# Editing a minibinder against a bacterial DUF1697 protein

The binder covers a patch of a bacterial DUF1697 domain-containing protein where strands and a helix form a largely hydrophobic floor, bordered by loops and charged side chains.

Target sequence: MARYAAFLRGVSPMNAKMPELKRAFESAGFSEVRTLLSSGNVVFSARKAPNQAIADKAERVMKRELPTAFVAFVRAQEELEELVATSVFDRFRLAEGSKRVVTFLREPSAKTVTLPPERDGARILATEGLHALSAYVPSPGDPAFMRLIERTFGKDVTTRTWDTVAKVLKAACE

Starting binder, 65 residues: MTKEETMKKFQEIFNYYEENGIKEISNEDFFFQILVKFKEFDDKKADYLLEFMKEVEKEGYSFYF

Structure prediction before any mutation:
Amino acid sequence: MARYAAFLRGVSPMNAKMPELKRAFESAGFSEVRTLLSSGNVVFSARKAPNQAIADKAERVMKRELPTAFVAFVRAQEELEELVATSVFDRFRLAEGSKRVVTFLREPSAKTVTLPPERDGARILATEGLHALSAYVPSPGDPAFMRLIERTFGKDVTTRTWDTVAKVLKAACE
Amino acid sequence: MTKEETMKKFQEIFNYYEENGIKEISNEDFFFQILVKFKEFDDKKADYLLEFMKEVEKEGYSFYF
Repeated sequence: MARYAAFLRGVSPMNAKMPELKRAFESAGFSEVRTLLSSGNVVFSARKAPNQAIADKAERVMKRELPTAFVAFVRAQEELEELVATSVFDRFRLAEGSKRVVTFLREPSAKTVTLPPERDGARILATEGLHALSAYVPSPGDPAFMRLIERTFGKDVTTRTWDTVAKVLKAACE
Repeated sequence: MTKEETMKKFQEIFNYYEENGIKEISNEDFFFQILVKFKEFDDKKADYLLEFMKEVEKEGYSFYF
């Protein structure tokens, strides 16, 4: 058995309840299922398999059991440990009030991705494998950062704060 | 934090959409911004957010995946 996290795109209280997500994942045969932070973060145990195979299984179960099937970005616990150990944020002097953010990618960021310049207080700092690491100073309601991400990586991504990723890893290790 | 204080924080985020006439709201964008606003987002706040989202839907807004 191996430990995984699924980061579900587009979950909100309007379209999913955490107990319903937990039951759906359990019905897929995943064990030790925990949901976190109402943003569609699910930690579970499964037989070791490629992340996409686990994601496909989770998506099929959600399609069957829930009113909405969410796209899943799956990472093994070891991949999250590597991510949280990153030094990228230490390499930059971040503006006061910045939030550190991770975007989960479907495919490794291309070897020659030209990162856009800083715009509207948002900055994509680096890409590392399947993760883009960013910082921005929030402006209430203004989706400028999310637009920057979408322009850069498209829509087949999902984004979490650094604090959320740390909490998900902690829950996976417990 | 009281329900009233929590609802005010939701309104602060929502004001952007209201002021700019944006009736079709991305769940991914909206909820990410909500989570950035709060250090901790528990089930009670999730219930308050559901109530808030249902109220604004009555006023012609919609949330899409």

All structures and outcomes here come from computation, not from an assay. Each step makes one edit to the parent sequence, the best design so far, which changes only where stated. Edited positions belong to the binder, and the residues they touch belong to the target.

## Step 1: E to D at position 40

Problem: Loop residue E40 has no steady partner. Does shortening it to D leave the target bound more firmly?

Solution: Yes, far more firmly in the prediction, and the edit joins the parent sequence. D40 forms a salt bridge with K167, and the backbone of binder D42 gains a hydrogen bond to target S38. The shorter side chain probably places its charge better.

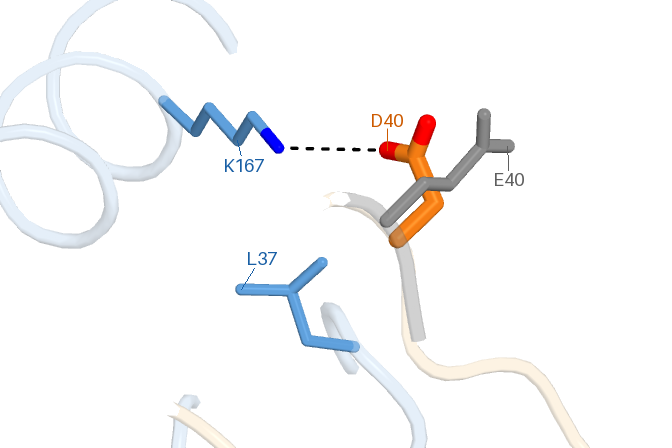
E to D at position 40 beside target L37 and K167, with the old side chain gray, the new one orange and target residues blue. Dashes in these pictures mark polar contacts in a single prediction; the text counts only contacts that most of the models share.

## Step 2: F to M at position 32

Problem: F32, in helix 2, nestles among V101, Y136, F145, M146, T159, R160 and T161. What's M likely to do to binding?

Solution: Likely diminish it greatly. M32 loses Y136, F145 and T161, suggesting that a flexible chain cannot fill this pocket as a ring does.

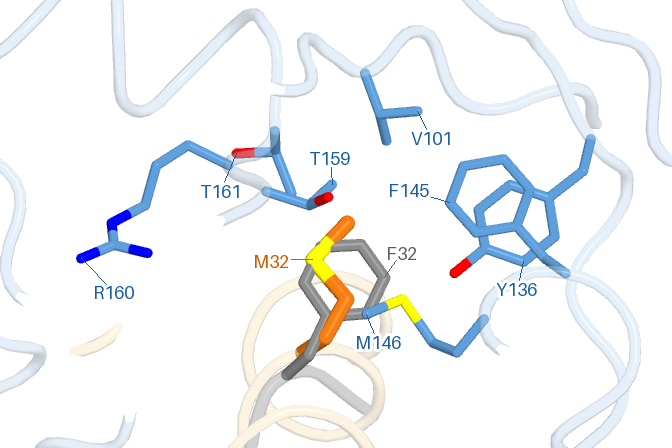
F to M at position 32, among target V101, Y136, F145 and M146.

## Step 3: F to D at position 32

Problem: Replacing that same pocket-filling ring with D would impair recognition. True?

Solution: True, predicted recognition is badly impaired. No reliable bound arrangement emerges, but burying a small, charged group among hydrophobic residues is probably costly.

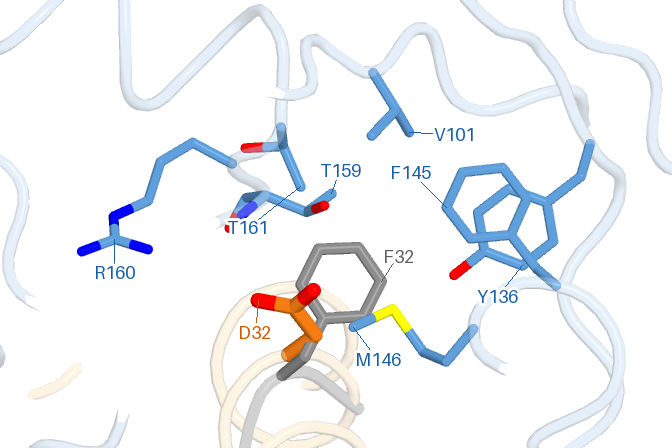
F to D at position 32, laid onto the parent's pose near target V101, Y136 and F145.

## Step 4: V to Y at position 36

Problem: V36, in helix 2, rests against K99 and P138. Would Y help or hurt the interaction?

Solution: It is predicted to hurt greatly. The binder cannot be placed with confidence; the ring may be too bulky for this spot.

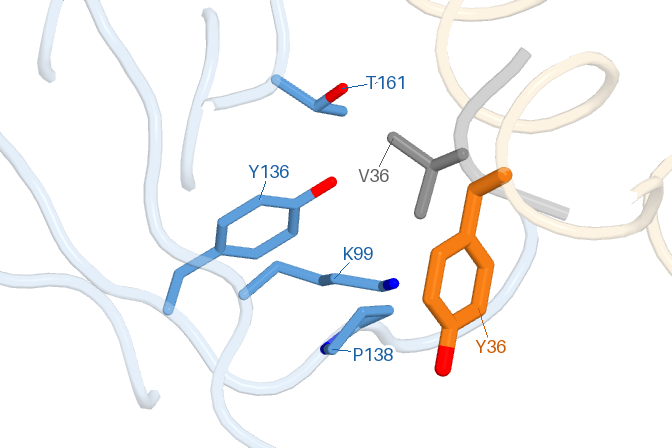
V to Y at position 36, near target K99, Y136 and P138.

## Step 5: Q to H at position 33

Problem: Q33, in helix 2, touches G141 and hydrogen-bonds to the backbones of G141 and D142. Might the H variant bind more poorly?

Solution: No, predicted binding is similar, and Q stays. H33 loses the D142 bond but keeps both interactions with G141, which may be enough.

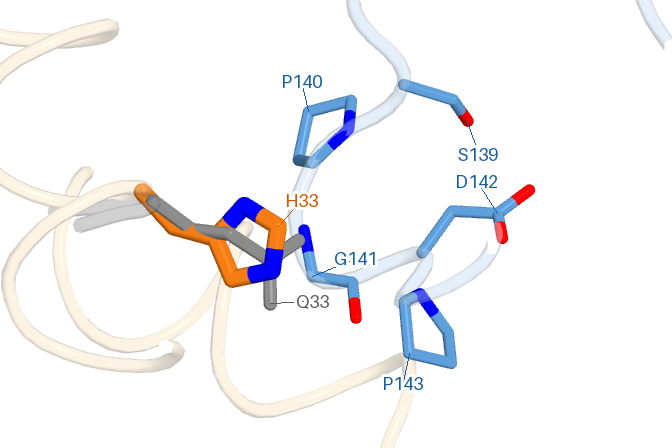
Q to H at position 33, beside target G141 and D142.

## Step 6: V to W at position 36

Problem: V36 lies against K99 and P138. I'm curious: does W hold the target more firmly?

Solution: No, far less firmly, by prediction. The modelled placement is uncertain, and as with Y, excess bulk is a plausible cause.

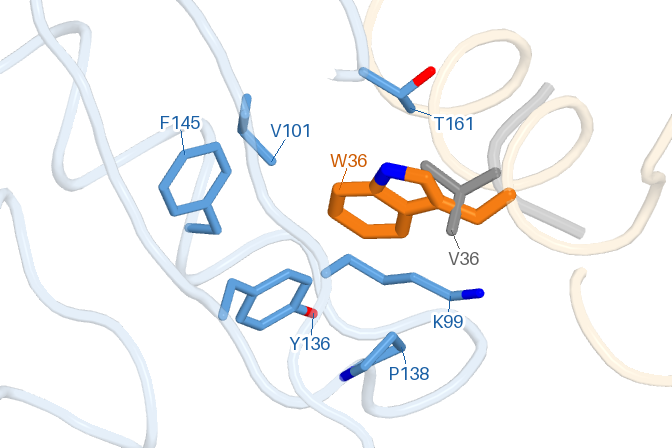
V to W at position 36, near target K99, Y136 and P138.

## Step 7: F to Y at position 41

Problem: Loop residue F41 grazes L37 and S38. What's Y likely to do to binding?

Solution: Likely diminish it sharply. Y41 sits more closely against both, but binder D42 loses its backbone bond to target S38. Accommodating the hydroxyl may shift the binder's loop.

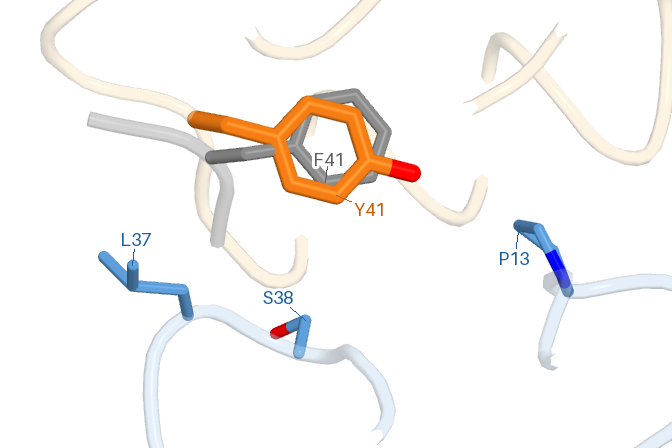
F to Y at position 41, near target P13, L37 and S38.

## Step 8: E to Y at position 57

Problem: E57, in helix 3, only brushes M14. Changing it to Y would impair recognition. True?

Solution: True, a large loss is predicted. Y57 also just brushes M14, while binder D42 and D43 lose their backbone bonds to target S38. The local contacts do not explain the drop.

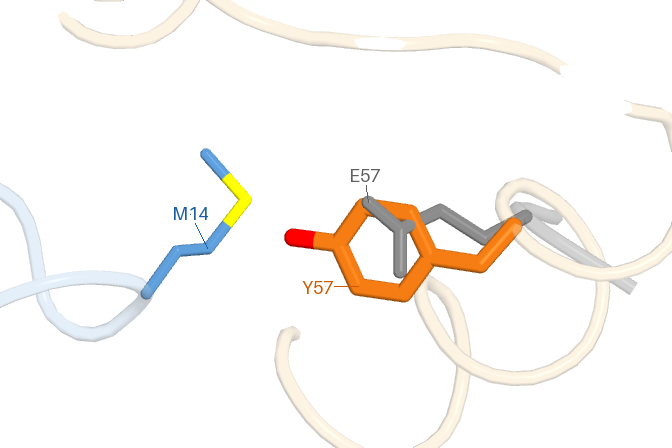
E to Y at position 57, beside target M14.

## Step 9: D to G at position 40

Problem: D40 pairs with K167. Would G help or hurt?

Solution: It is expected to hurt badly. The salt bridge disappears, as do the backbone bonds from binder D42 and D43 to target S38. Since E also fares poorly, both charge and reach seem to matter in anchoring this loop.

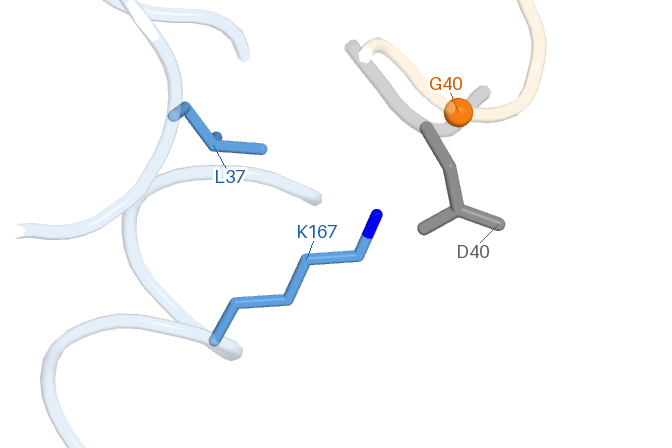
D to G at position 40, near target L37 and K167.

## Step 10: E to K at position 57

Problem: E57 has only its glancing contact with M14. Might the K variant bind more poorly?

Solution: Yes, much poorer binding is expected. K57 finds no steady partner, and binder N27 and E28 lose hydrogen bonds to the backbone of target G10. Both replacements at 57 remove a negative charge, which may matter indirectly.

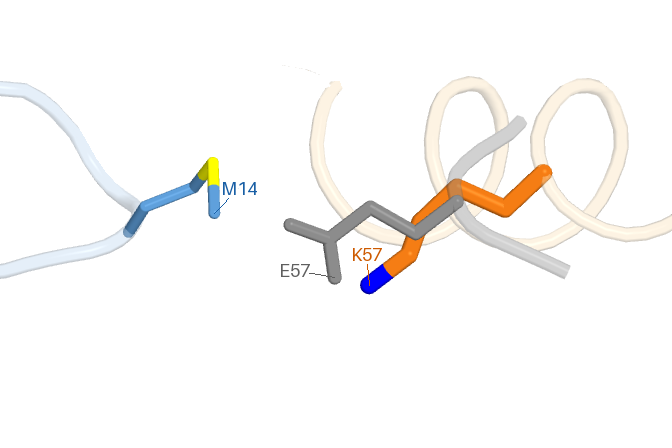
E to K at position 57, beside target M14.

## Step 11: E to K at position 28

Problem: E28, in helix 2, forms a salt bridge with R9 and hydrogen-bonds to T158 and the G10 backbone. Does K leave the target more firmly bound than the parent sequence does?

Solution: No, the predicted hold is far weaker. K28 trades those contacts for a salt bridge with E150, apparently a poor exchange at a site suited to an acid.

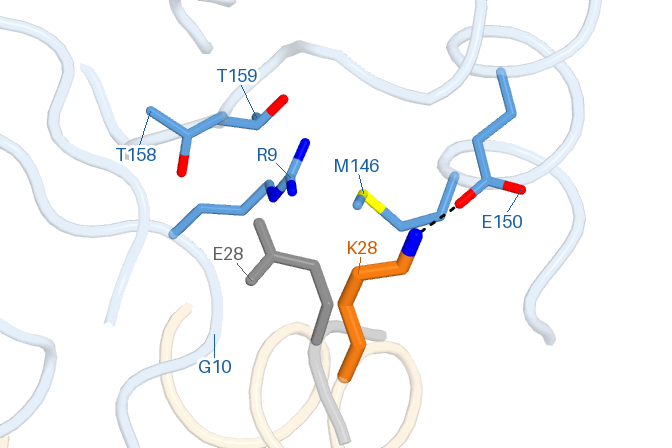
E to K at position 28, near target R9, G10, E150 and T158.

## Step 12: Y to Q at position 17

Problem: Y17, in helix 1, lightly touches G141. What's Q likely to do to binding?

Solution: Likely diminish it greatly. Q17 gains a hydrogen bond to the G141 backbone, but binder F32 loses target T161, and binder D42 its bond to target S38. The ring may help support the binder's shape.

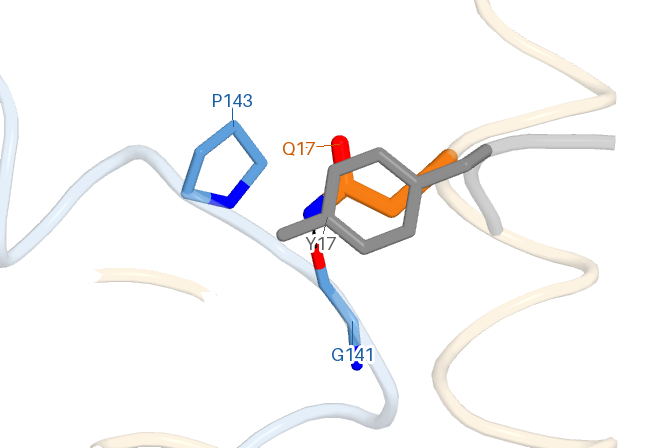
Y to Q at position 17, near target G141 and P143.

## Step 13: F to M at position 31

Problem: F31, in helix 2, lies against V11, S12, P13 and S39. Changing it to M would impair recognition. True?

Solution: Not true; predicted recognition improves greatly, and the edit is carried forward. M31 touches only S12 and P13. Binder N27 gains contact with target G10, and binder E28 with target M146 and T158, though its R9 salt bridge goes. A slimmer side chain may let the helix settle better.

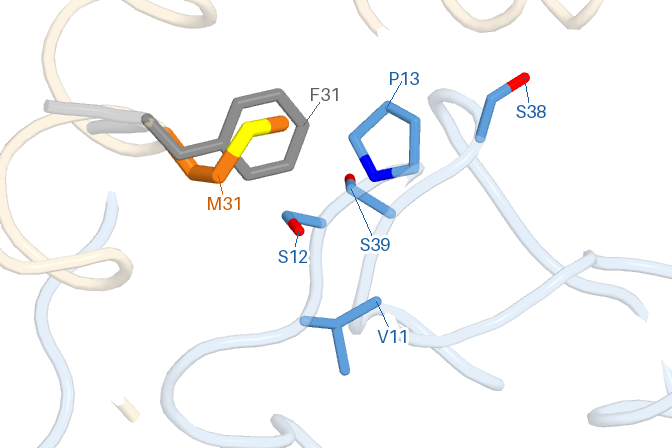
F to M at position 31, beside target V11, S12, P13 and S39.

## Step 14: V to W at position 36, alongside M31

Problem: In the new parent sequence, V36 still meets K99 and P138. Would W help or hurt here?

Solution: Hurt, according to the prediction. W36 keeps both partners and adds V101, Y136 and T161, but binder D42 and D43 lose their backbone bonds to target S38. The large ring may push that stretch out of position.

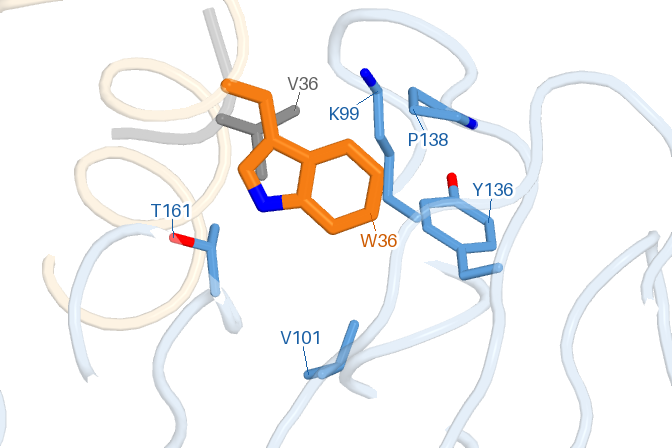
V to W at position 36, among target K99, V101, Y136, P138 and T161.

## Step 15: F to Y at position 65

Problem: F65, at the binder's C-terminus, touches G10, T68 and F70. Might the Y variant bind more poorly?

Solution: No, similar binding is expected, and the parent sequence is unchanged. Y65 keeps only T68, while binder E28 regains its salt bridge with target R9. These changes may offset each other.

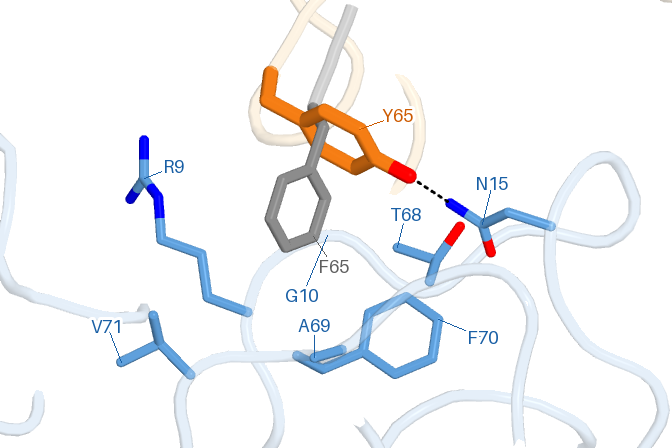
F to Y at position 65, near target G10, T68 and F70.

## Step 16: F to N at position 65

Problem: F65 again starts against G10, T68 and F70. I'm curious whether N leaves the target bound more firmly.

Solution: Yes, firmer binding is predicted, and the edit is kept. N65 touches only G10, so the contacts do not explain the gain. A small polar residue may suit the chain's end better than either ring.

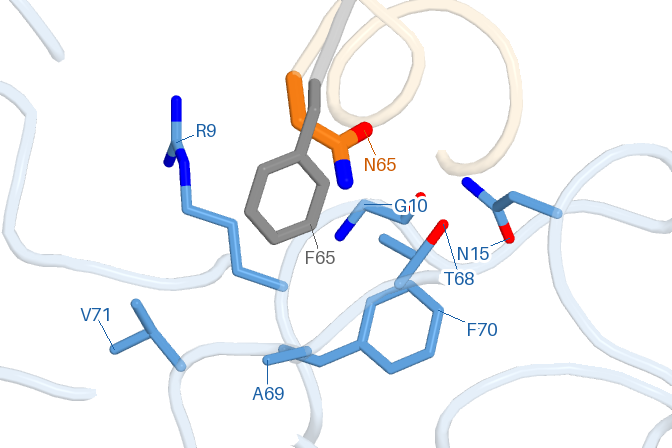
F to N at position 65, near target G10, N15, T68 and F70.

## The resulting design

The best design carries E to D at position 40, F to M at position 31 and F to N at position 65. It is predicted to bind far better than the start, with a confidently modelled interface.

Final sequence: MTKEETMKKFQEIFNYYEENGIKEISNEDFMFQILVKFKDFDDKKADYLLEFMKEVEKEGYSFYN

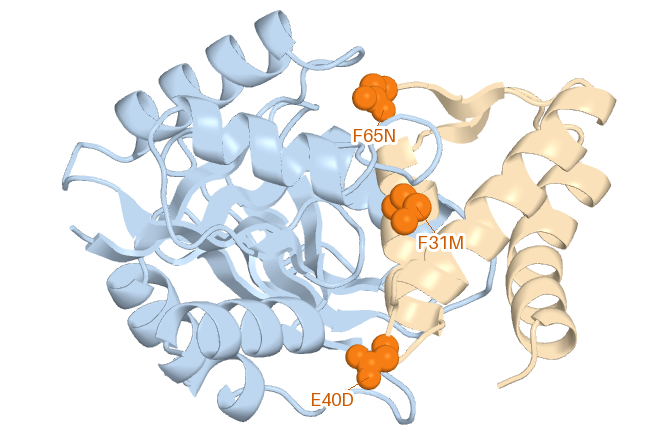
The whole final complex, with the target pale blue, the binder pale orange and side chains that differ from the start as orange spheres.

## What does this target want from a binder?

The predictions favor an interface built around the binder's helix 2: aromatic F32 in the hydrophobic pocket, acidic E28 near target R9 and R160, flexible M31 against target S12 and P13, and compact V36. Position 33 accepts Q or H, both of which bond to the target's backbone.

Beyond that helix, they favor a short acid at 40 facing target K167, with binder D42 and D43 bonded to target S38. They also favor keeping the binder's Y17, F41 and E57, despite their light contacts, and ending with a small polar N65.

The edits to avoid are large rings at 36, loss of the ring at 17 or 32, a hydroxyl on the ring at 41, and removal of the acids at 28, 40 or 57. Extra contacts at one position are a poor guide when hydrogen bonds are lost elsewhere.